# A helical minibinder against a plant histone-fold protein

The site posed a problem of mixed chemistry: a binder had to cover nonpolar side chains spread over several helices while accommodating the charges and exposed loop backbone around them. The target was a CBF/NF-Y/archaeal histone domain-containing transcription factor from flowering plants (Mesangiospermae), and the binder an 85-residue miniprotein. Every structure and effect on binding described here came from computation, not experiment.

Target sequence: MAKVGAESVEELPKAIVRRLVKEKLSESDAGDLQIHKEAILAFGESARIFIHYLSATANDVCKESKRQTINAEDIFKALEEIEFQEFIEPLKASLDG

Starting binder, the first lead: MDDVDEEFSKYVKKLVKAMSELMSEVAKKTGGDPSKAVRKVERFLKKLAKAPSKVIKNPNIDNPSYYKLQLKIAEAFFDFLLSLS

A model of the two together, with the target as the first chain:
Amino acid sequence: MAKVGAESVEELPKAIVRRLVKEKLSESDAGDLQIHKEAILAFGESARIFIHYLSATANDVCKESKRQTINAEDIFKALEEIEFQEFIEPLKASLDG
Amino acid sequence: MDDVDEEFSKYVKKLVKAMSELMSEVAKKTGGDPSKAVRKVERFLKKLAKAPSKVIKNPNIDNPSYYKLQLKIAEAFFDFLLSLS
């Protein structure tokens, strides 16, 4: 079954989720830890729910400012609105190069 | 009465439980505090149950920037979750 790459429904393939999680664990003493499929599902589904919630809120913020393109400030404000403000500093760090 | 919301809440609880079990194992392997890791992950992820289930099932996002951000947000999200261990 071919994946539809441009659609607004964002489902991360389990193989990508497993690779990302294993890559991060490999940076630590937990690198040999076996990751059960229930955990991989939890990462993928939690991310899907979080991304939809955050993006829908950020889109609302963007439109309220009469802009067409979501910017970082829209995302940070959305994180506060959905009570995920703990993620603001980690996300800023990830986005800063 | 509100079966959709109850079903979604149960679903989120299952995701939180599976994630907490992994974070506990990661903390043990890295010399951390498993109970603290579990509390941090649960506190963070339980907020997903507040998401309107209609938004999650039928996201109405017409912003062209949305799909470009997904992988960046997902990568940062996984990094953050694993850092709670």

## 1. Y66->M + L82->F

For Y66->M + L82->F, the predicted verdict was neutral. M66 kept the contact with target S55 and added I70 and I75, while F82 lost target V21. Opposing effects may have cancelled, and neither edit was kept.

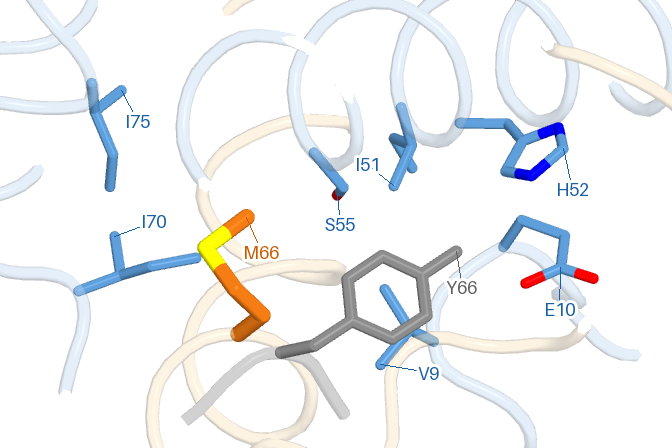
Y66->M near target S55, I70 and I75, with the old side chain gray, the new one orange and target residues blue. These views use one predicted model apiece and draw its polar contacts as dashes; the text counts only contacts that most of the models share.

## 2. E25->Y + L45->I

E25->Y + L45->I counted as a loser for predicted binding. Binder position 25 left target L33 for H36 and a hydrogen bond to the D29 backbone. I45, like the leucine, only grazed target S46. Binder F8, L15 and K29 lost contacts, perhaps outweighing the new bond.

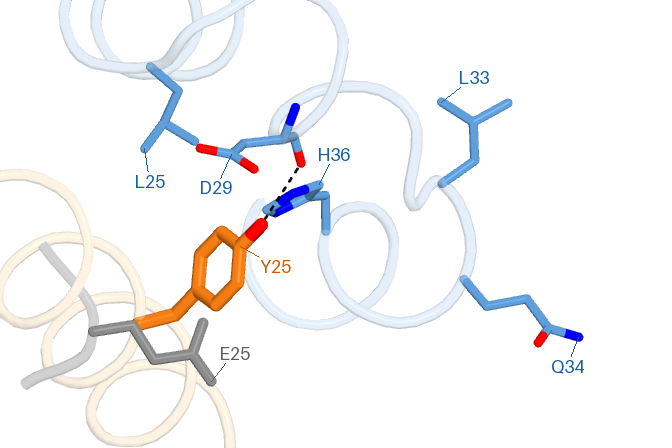
E25->Y near target D29, L33 and H36.

## 3. L22->Y

Relative to the current lead, L22->Y made the modelled interaction stronger. Tyrosine retained the contacts with target L33, A39 and F43, reached I35 and H36, and hydrogen-bonded to the Q34 backbone. A ring tipped with a hydroxyl apparently suited this meeting of nonpolar side chains and open loop. The variant became the current lead.

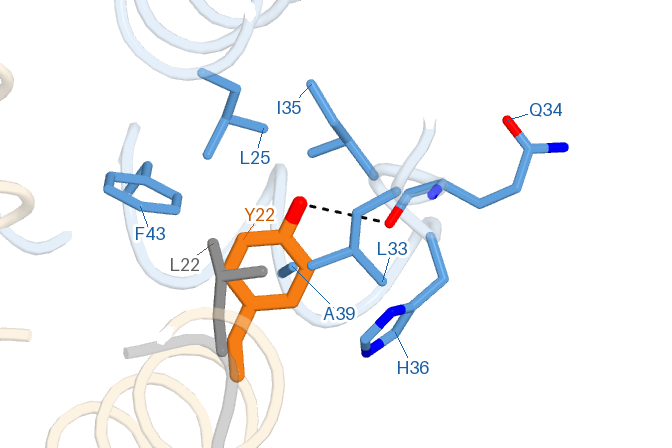
L22->Y among target L33, Q34, I35, H36, A39 and F43.

## 4. K50->W

For the binder carrying K50->W, computed association was on par with the current lead. A salt bridge to target E83 gave way to packing against Y53, plausibly an even exchange. The lysine stayed.

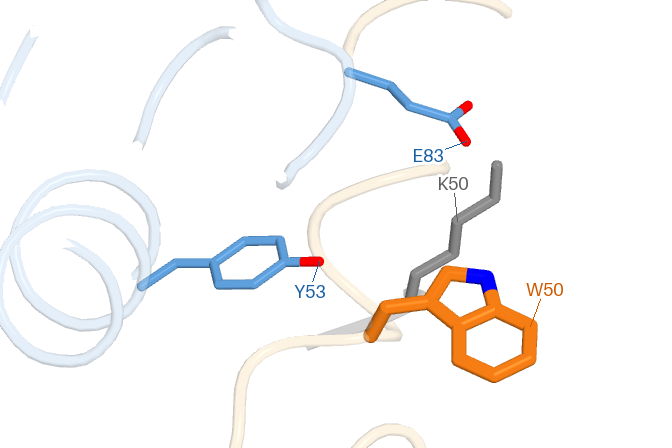
K50->W with target Y53 and E83.

## 5. V26->I

The V26->I variant's predicted grip was no tighter or looser than before. Valine had touched target L25 and L33, whereas the larger isoleucine met only L25. Extra bulk here on helix 1 seemed to offer nothing.

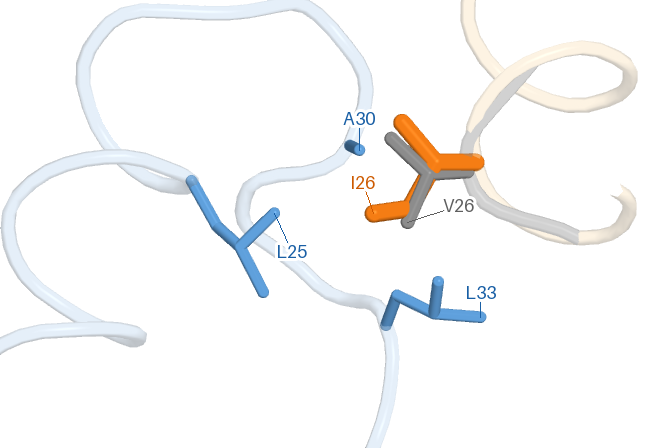
V26->I near target L25, A30 and L33.

## 6. M19->Y

M19->Y merited a look, because it greatly impaired predicted binding. Tyrosine kept methionine's contacts with target A42 and F43 and added S46, while binder Y11 lost target I49 and binder L81 lost target F43. The large, rigid ring may have crowded a space that a flexible chain fitted.

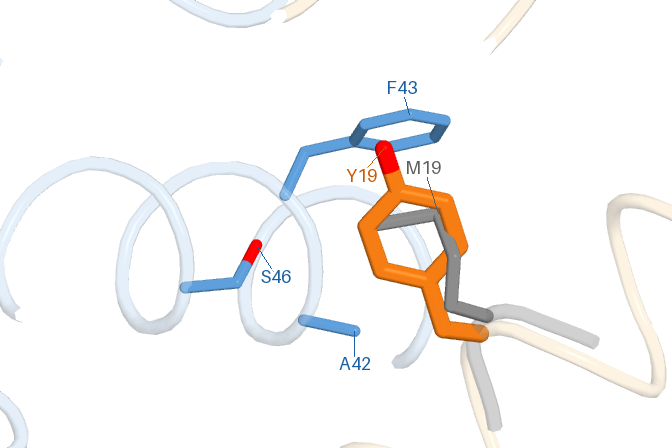
M19->Y against target A42, F43 and S46.

## 7. Y22->L + F77->Y

For Y22->L + F77->Y, the computed verdict was a loss. L22 gave up the target loop from L33 to H36, including the backbone hydrogen bond. Y77 preserved phenylalanine's packing and added a hydrogen bond to target S46. Releasing the loop was a plausible cause, though the pair left each edit's share uncertain.

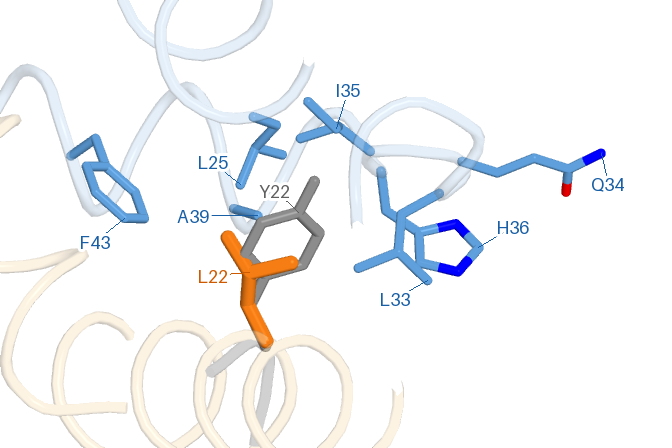
Y22->L beside target L33 to H36, A39 and F43.

## 8. F8->L

F8->L counted as neutral for predicted binding. Phenylalanine, early in helix 1, had rested on target I49, which leucine scarcely reached. That contact apparently contributed little.

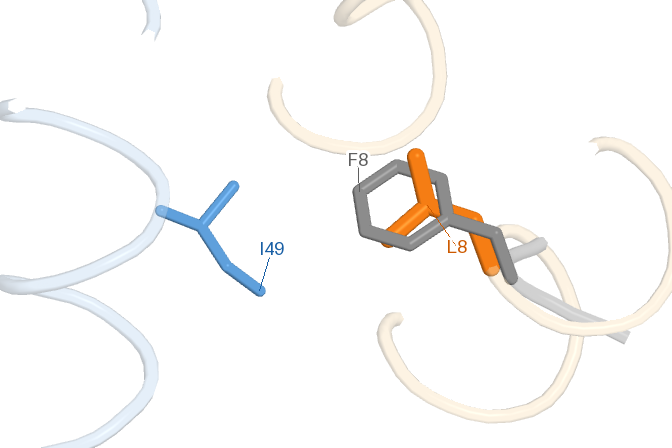
F8->L beside target I49.

## 9. K47->L

Relative to the current lead, K47->L made the modelled interaction weaker. From helix 2, lysine had packed against target E83 and F84, hydrogen-bonded to the E83 backbone and formed a salt bridge with E86. Leucine kept only the F84 contact. Binder R43 took over the bridge, seemingly without replacing all that lysine had supplied.

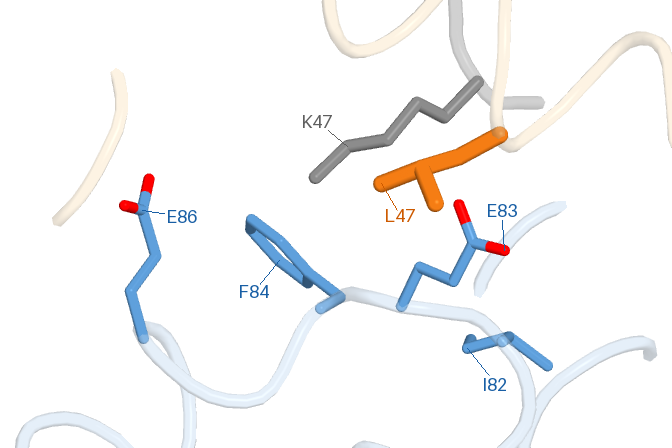
K47->L with target E83, F84 and E86.

## 10. K50->I + I61->V

With K50->I + I61->V, predicted association matched that of the current lead. I50 lost the salt bridge to target E83 and only brushed Y53. In the binder's loop, V61 left target S55 and grazed H52. Neither original contact appeared essential.

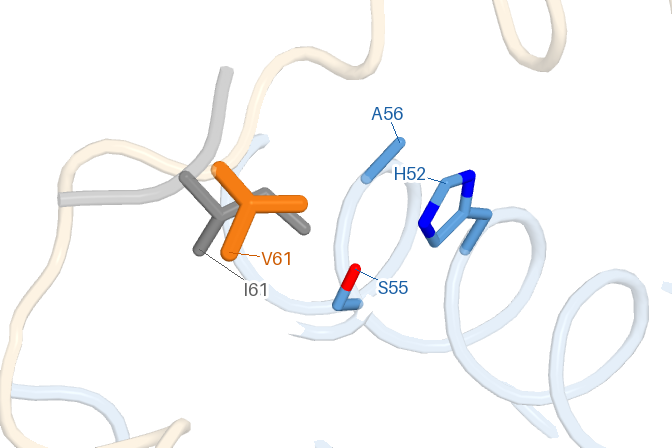
I61->V near target H52, S55 and A56.

## 11. Q70->D

The Q70->D variant's computed grip was about the same as before. Aspartate lay against target I51, as glutamine had, suggesting that this spot on helix 4 tolerated a shorter, charged side chain. Glutamine was retained.

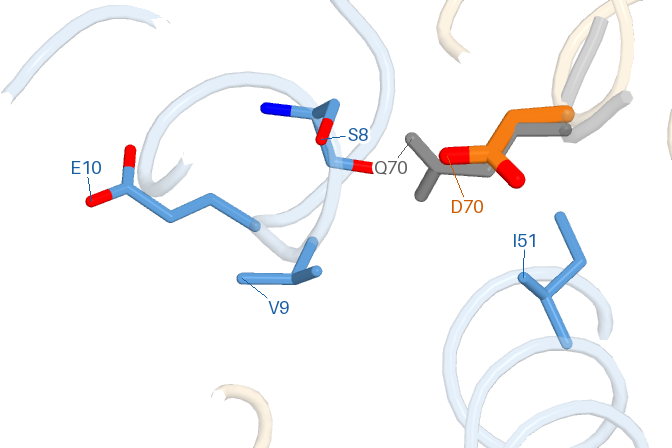
Q70->D near target V9, E10 and I51.

## 12. Y66->N

Y66->N deserved attention, because it left predicted binding essentially unmoved. Tyrosine had lain against target I51 and S55, whereas asparagine found no lasting partner. The ring had probably been adding little.

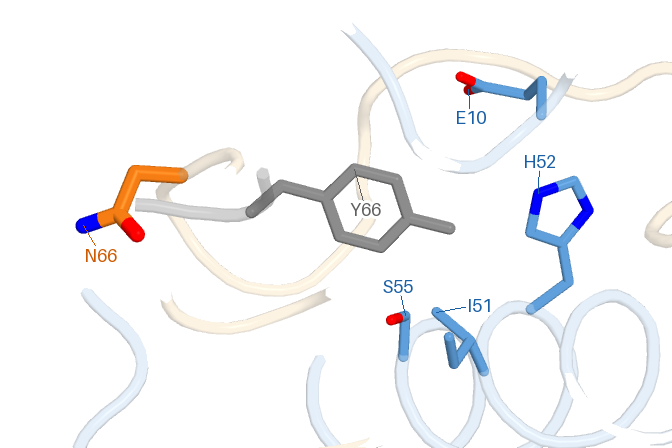
Y66->N near target I51, H52 and S55.

## 13. Y66->M

For Y66->M, the predicted verdict was a gain. Methionine left target I51, kept S55 and reached L54, I70 and I75. Its flexible chain apparently fitted a nonpolar patch that tyrosine and asparagine had missed. The variant became the current lead. L82->F may have masked this benefit in trial 1, although that binder also lacked Y22.

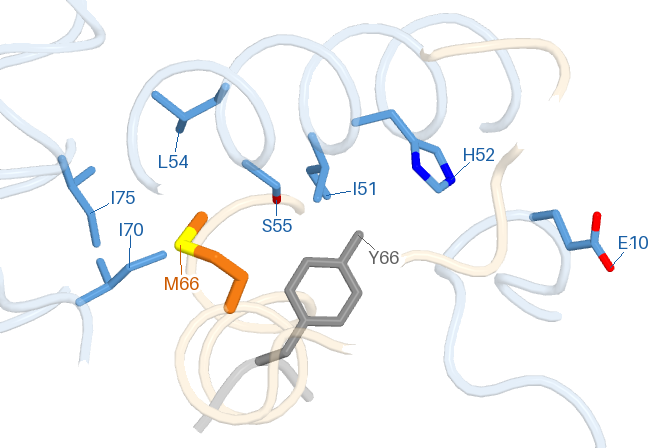
Y66->M among target L54, S55, I70 and I75.

## 14. M19->H

M19->H came out neutral for modelled binding. Histidine preserved the packing against target A42 and F43 and hydrogen-bonded to S46 and the A42 backbone. Its ring, smaller than tyrosine's, seemed to fit, but the bonds may only have repaid the cost of burying polar atoms. Methionine stayed.

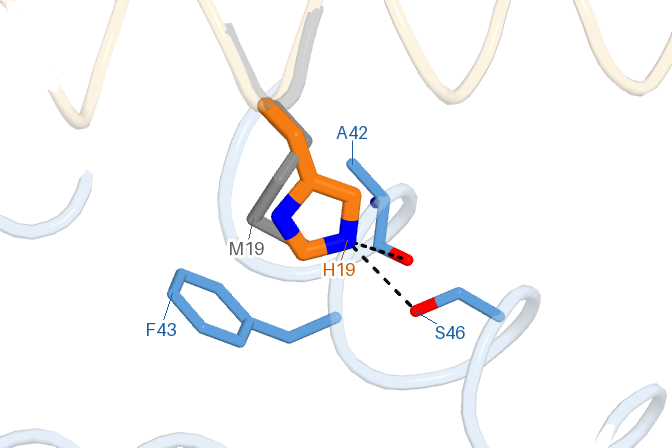
M19->H against target A42, F43 and S46.

## 15. K29->E

Relative to the current lead, K29->E weakened the predicted interaction. Both side chains touched target A30 and L33, so local packing did not explain the result. Repulsion was one possibility: target D29 lay nearby, and binder D79 now sat close to target E27.

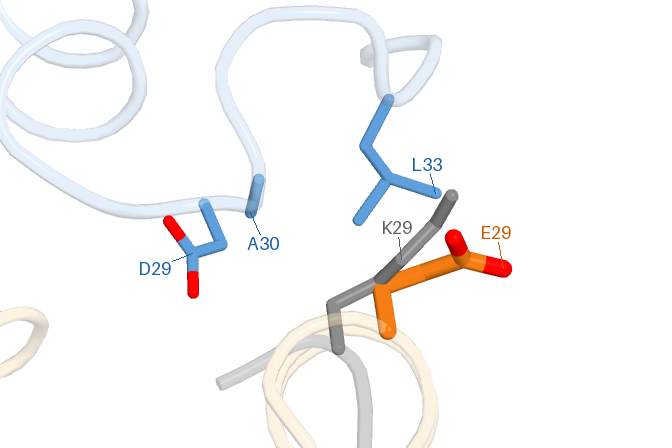
Binder K29->E near target D29, A30 and L33.

## 16. A51->M + Y67->R

For the binder carrying A51->M + Y67->R, computed association was favored over the current lead. M51, in a loop, leaned on target Y53 as alanine had, and neither residue at binder position 67 held a steady contact. Binder V55 gained a hydrogen bond from its backbone to target H52. Methionine may have covered the Y53 ring more fully, but neither edit was tested alone. Both were carried forward.

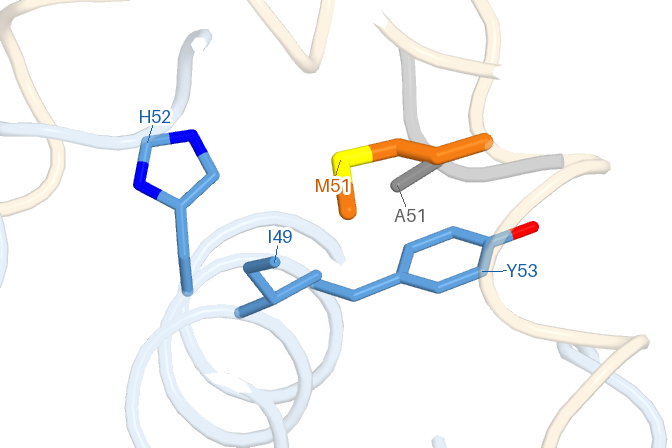
A51->M near target I49, H52 and Y53.

## 17. L48->F + P59->A

The L48->F + P59->A variant's predicted grip was looser than before. L48 had nestled among target S46, I49, F50 and F84, whereas F48 met only I49 and Y53. A59 made glancing contacts where proline had no steady ones. Binder K47 also lost its salt bridge, so a disturbed helix 2 was a possible cause.

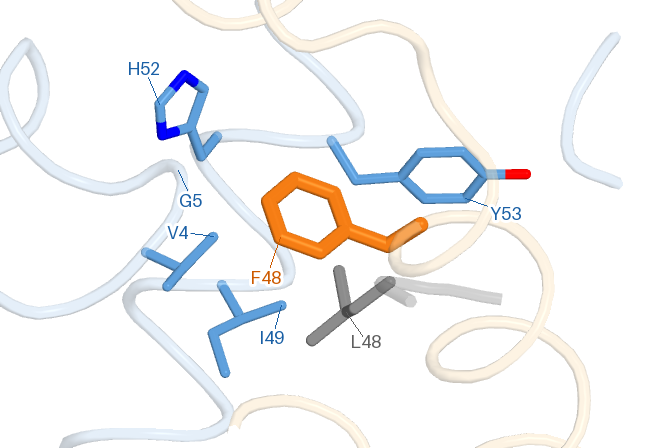
L48->F near target I49, H52 and Y53, with the old binder laid onto the new pose.

## 18. Y22->L

Y22->L was instructive, because it severely impaired predicted binding. Leucine held only target F43, losing A39, the loop from L33 to H36 and the hydrogen bond to the Q34 backbone. Made alone, this reversal supported the inference that tyrosine anchored the loop.

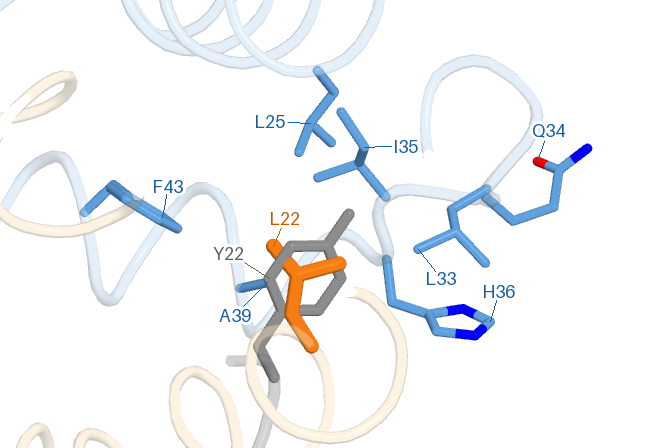
Y22->L with target L33, Q34, I35, H36, A39 and F43.

## 19. L48->F + F78->K

For L48->F + F78->K, the computed verdict was a large loss. This time F48 kept leucine's partners. On helix 4, F78 had filled a pocket of target L12, V17, L20, V21, F43 and A47, of which lysine touched only L20 and F43. A charge in that oily pocket was the likelier cause, though it was not tested separately.

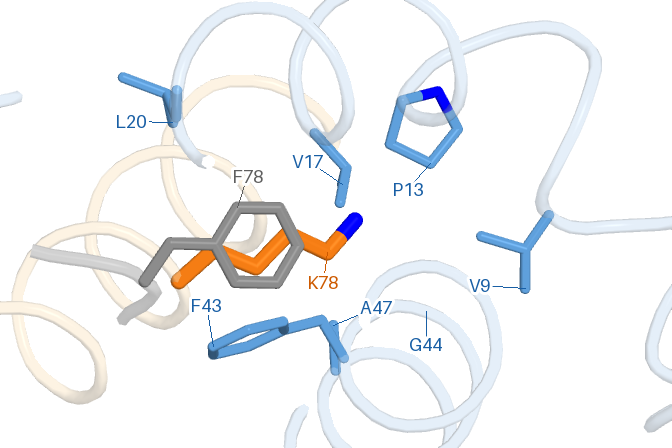
F78->K among target V17, L20, F43 and A47.

## The best design and what the target favored

The best design came from trial 16. It carried L22->Y + A51->M + Y66->M + Y67->R and was predicted to bind far better than the starting binder, with a confidently modelled interface.

Final binder: MDDVDEEFSKYVKKLVKAMSEYMSEVAKKTGGDPSKAVRKVERFLKKLAKMPSKVIKNPNIDNPSMRKLQLKIAEAFFDFLLSLS

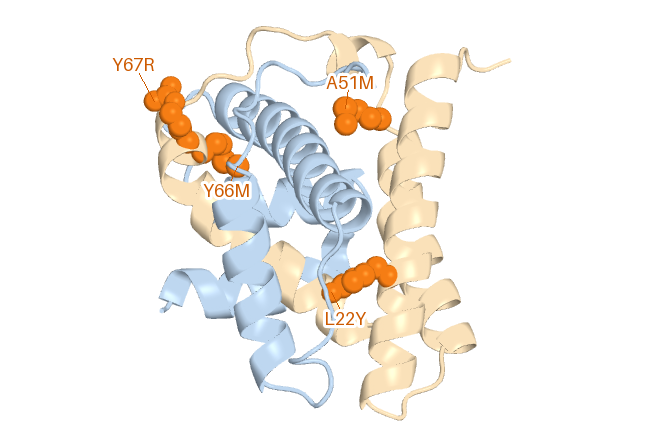
The final complex, with the target pale blue, the binder pale orange and side chains that differ from the start as orange spheres.

The predictions favored a nonpolar core with well-placed polar groups at its edges. The clearest preferences were tyrosine at binder position 22, to pack along the target loop and bond to the Q34 backbone, and methionine at 66, to reach target L54, I70 and I75. Lysine was preferred at binder positions 29 and 47, both near acidic target residues. Binder M51 and R67 were supported only as a pair.

In the core, the models favored keeping binder L48, F77 and F78, although these were changed only alongside other edits. Binder position 19 accepted methionine or histidine, and positions 8, 26, 50, 61 and 70 tolerated the substitutions tried. The changes to avoid in the binder, by these predictions, were tyrosine at 19, leucine at 22 or 47, glutamate at 29, and probably a charge at 78.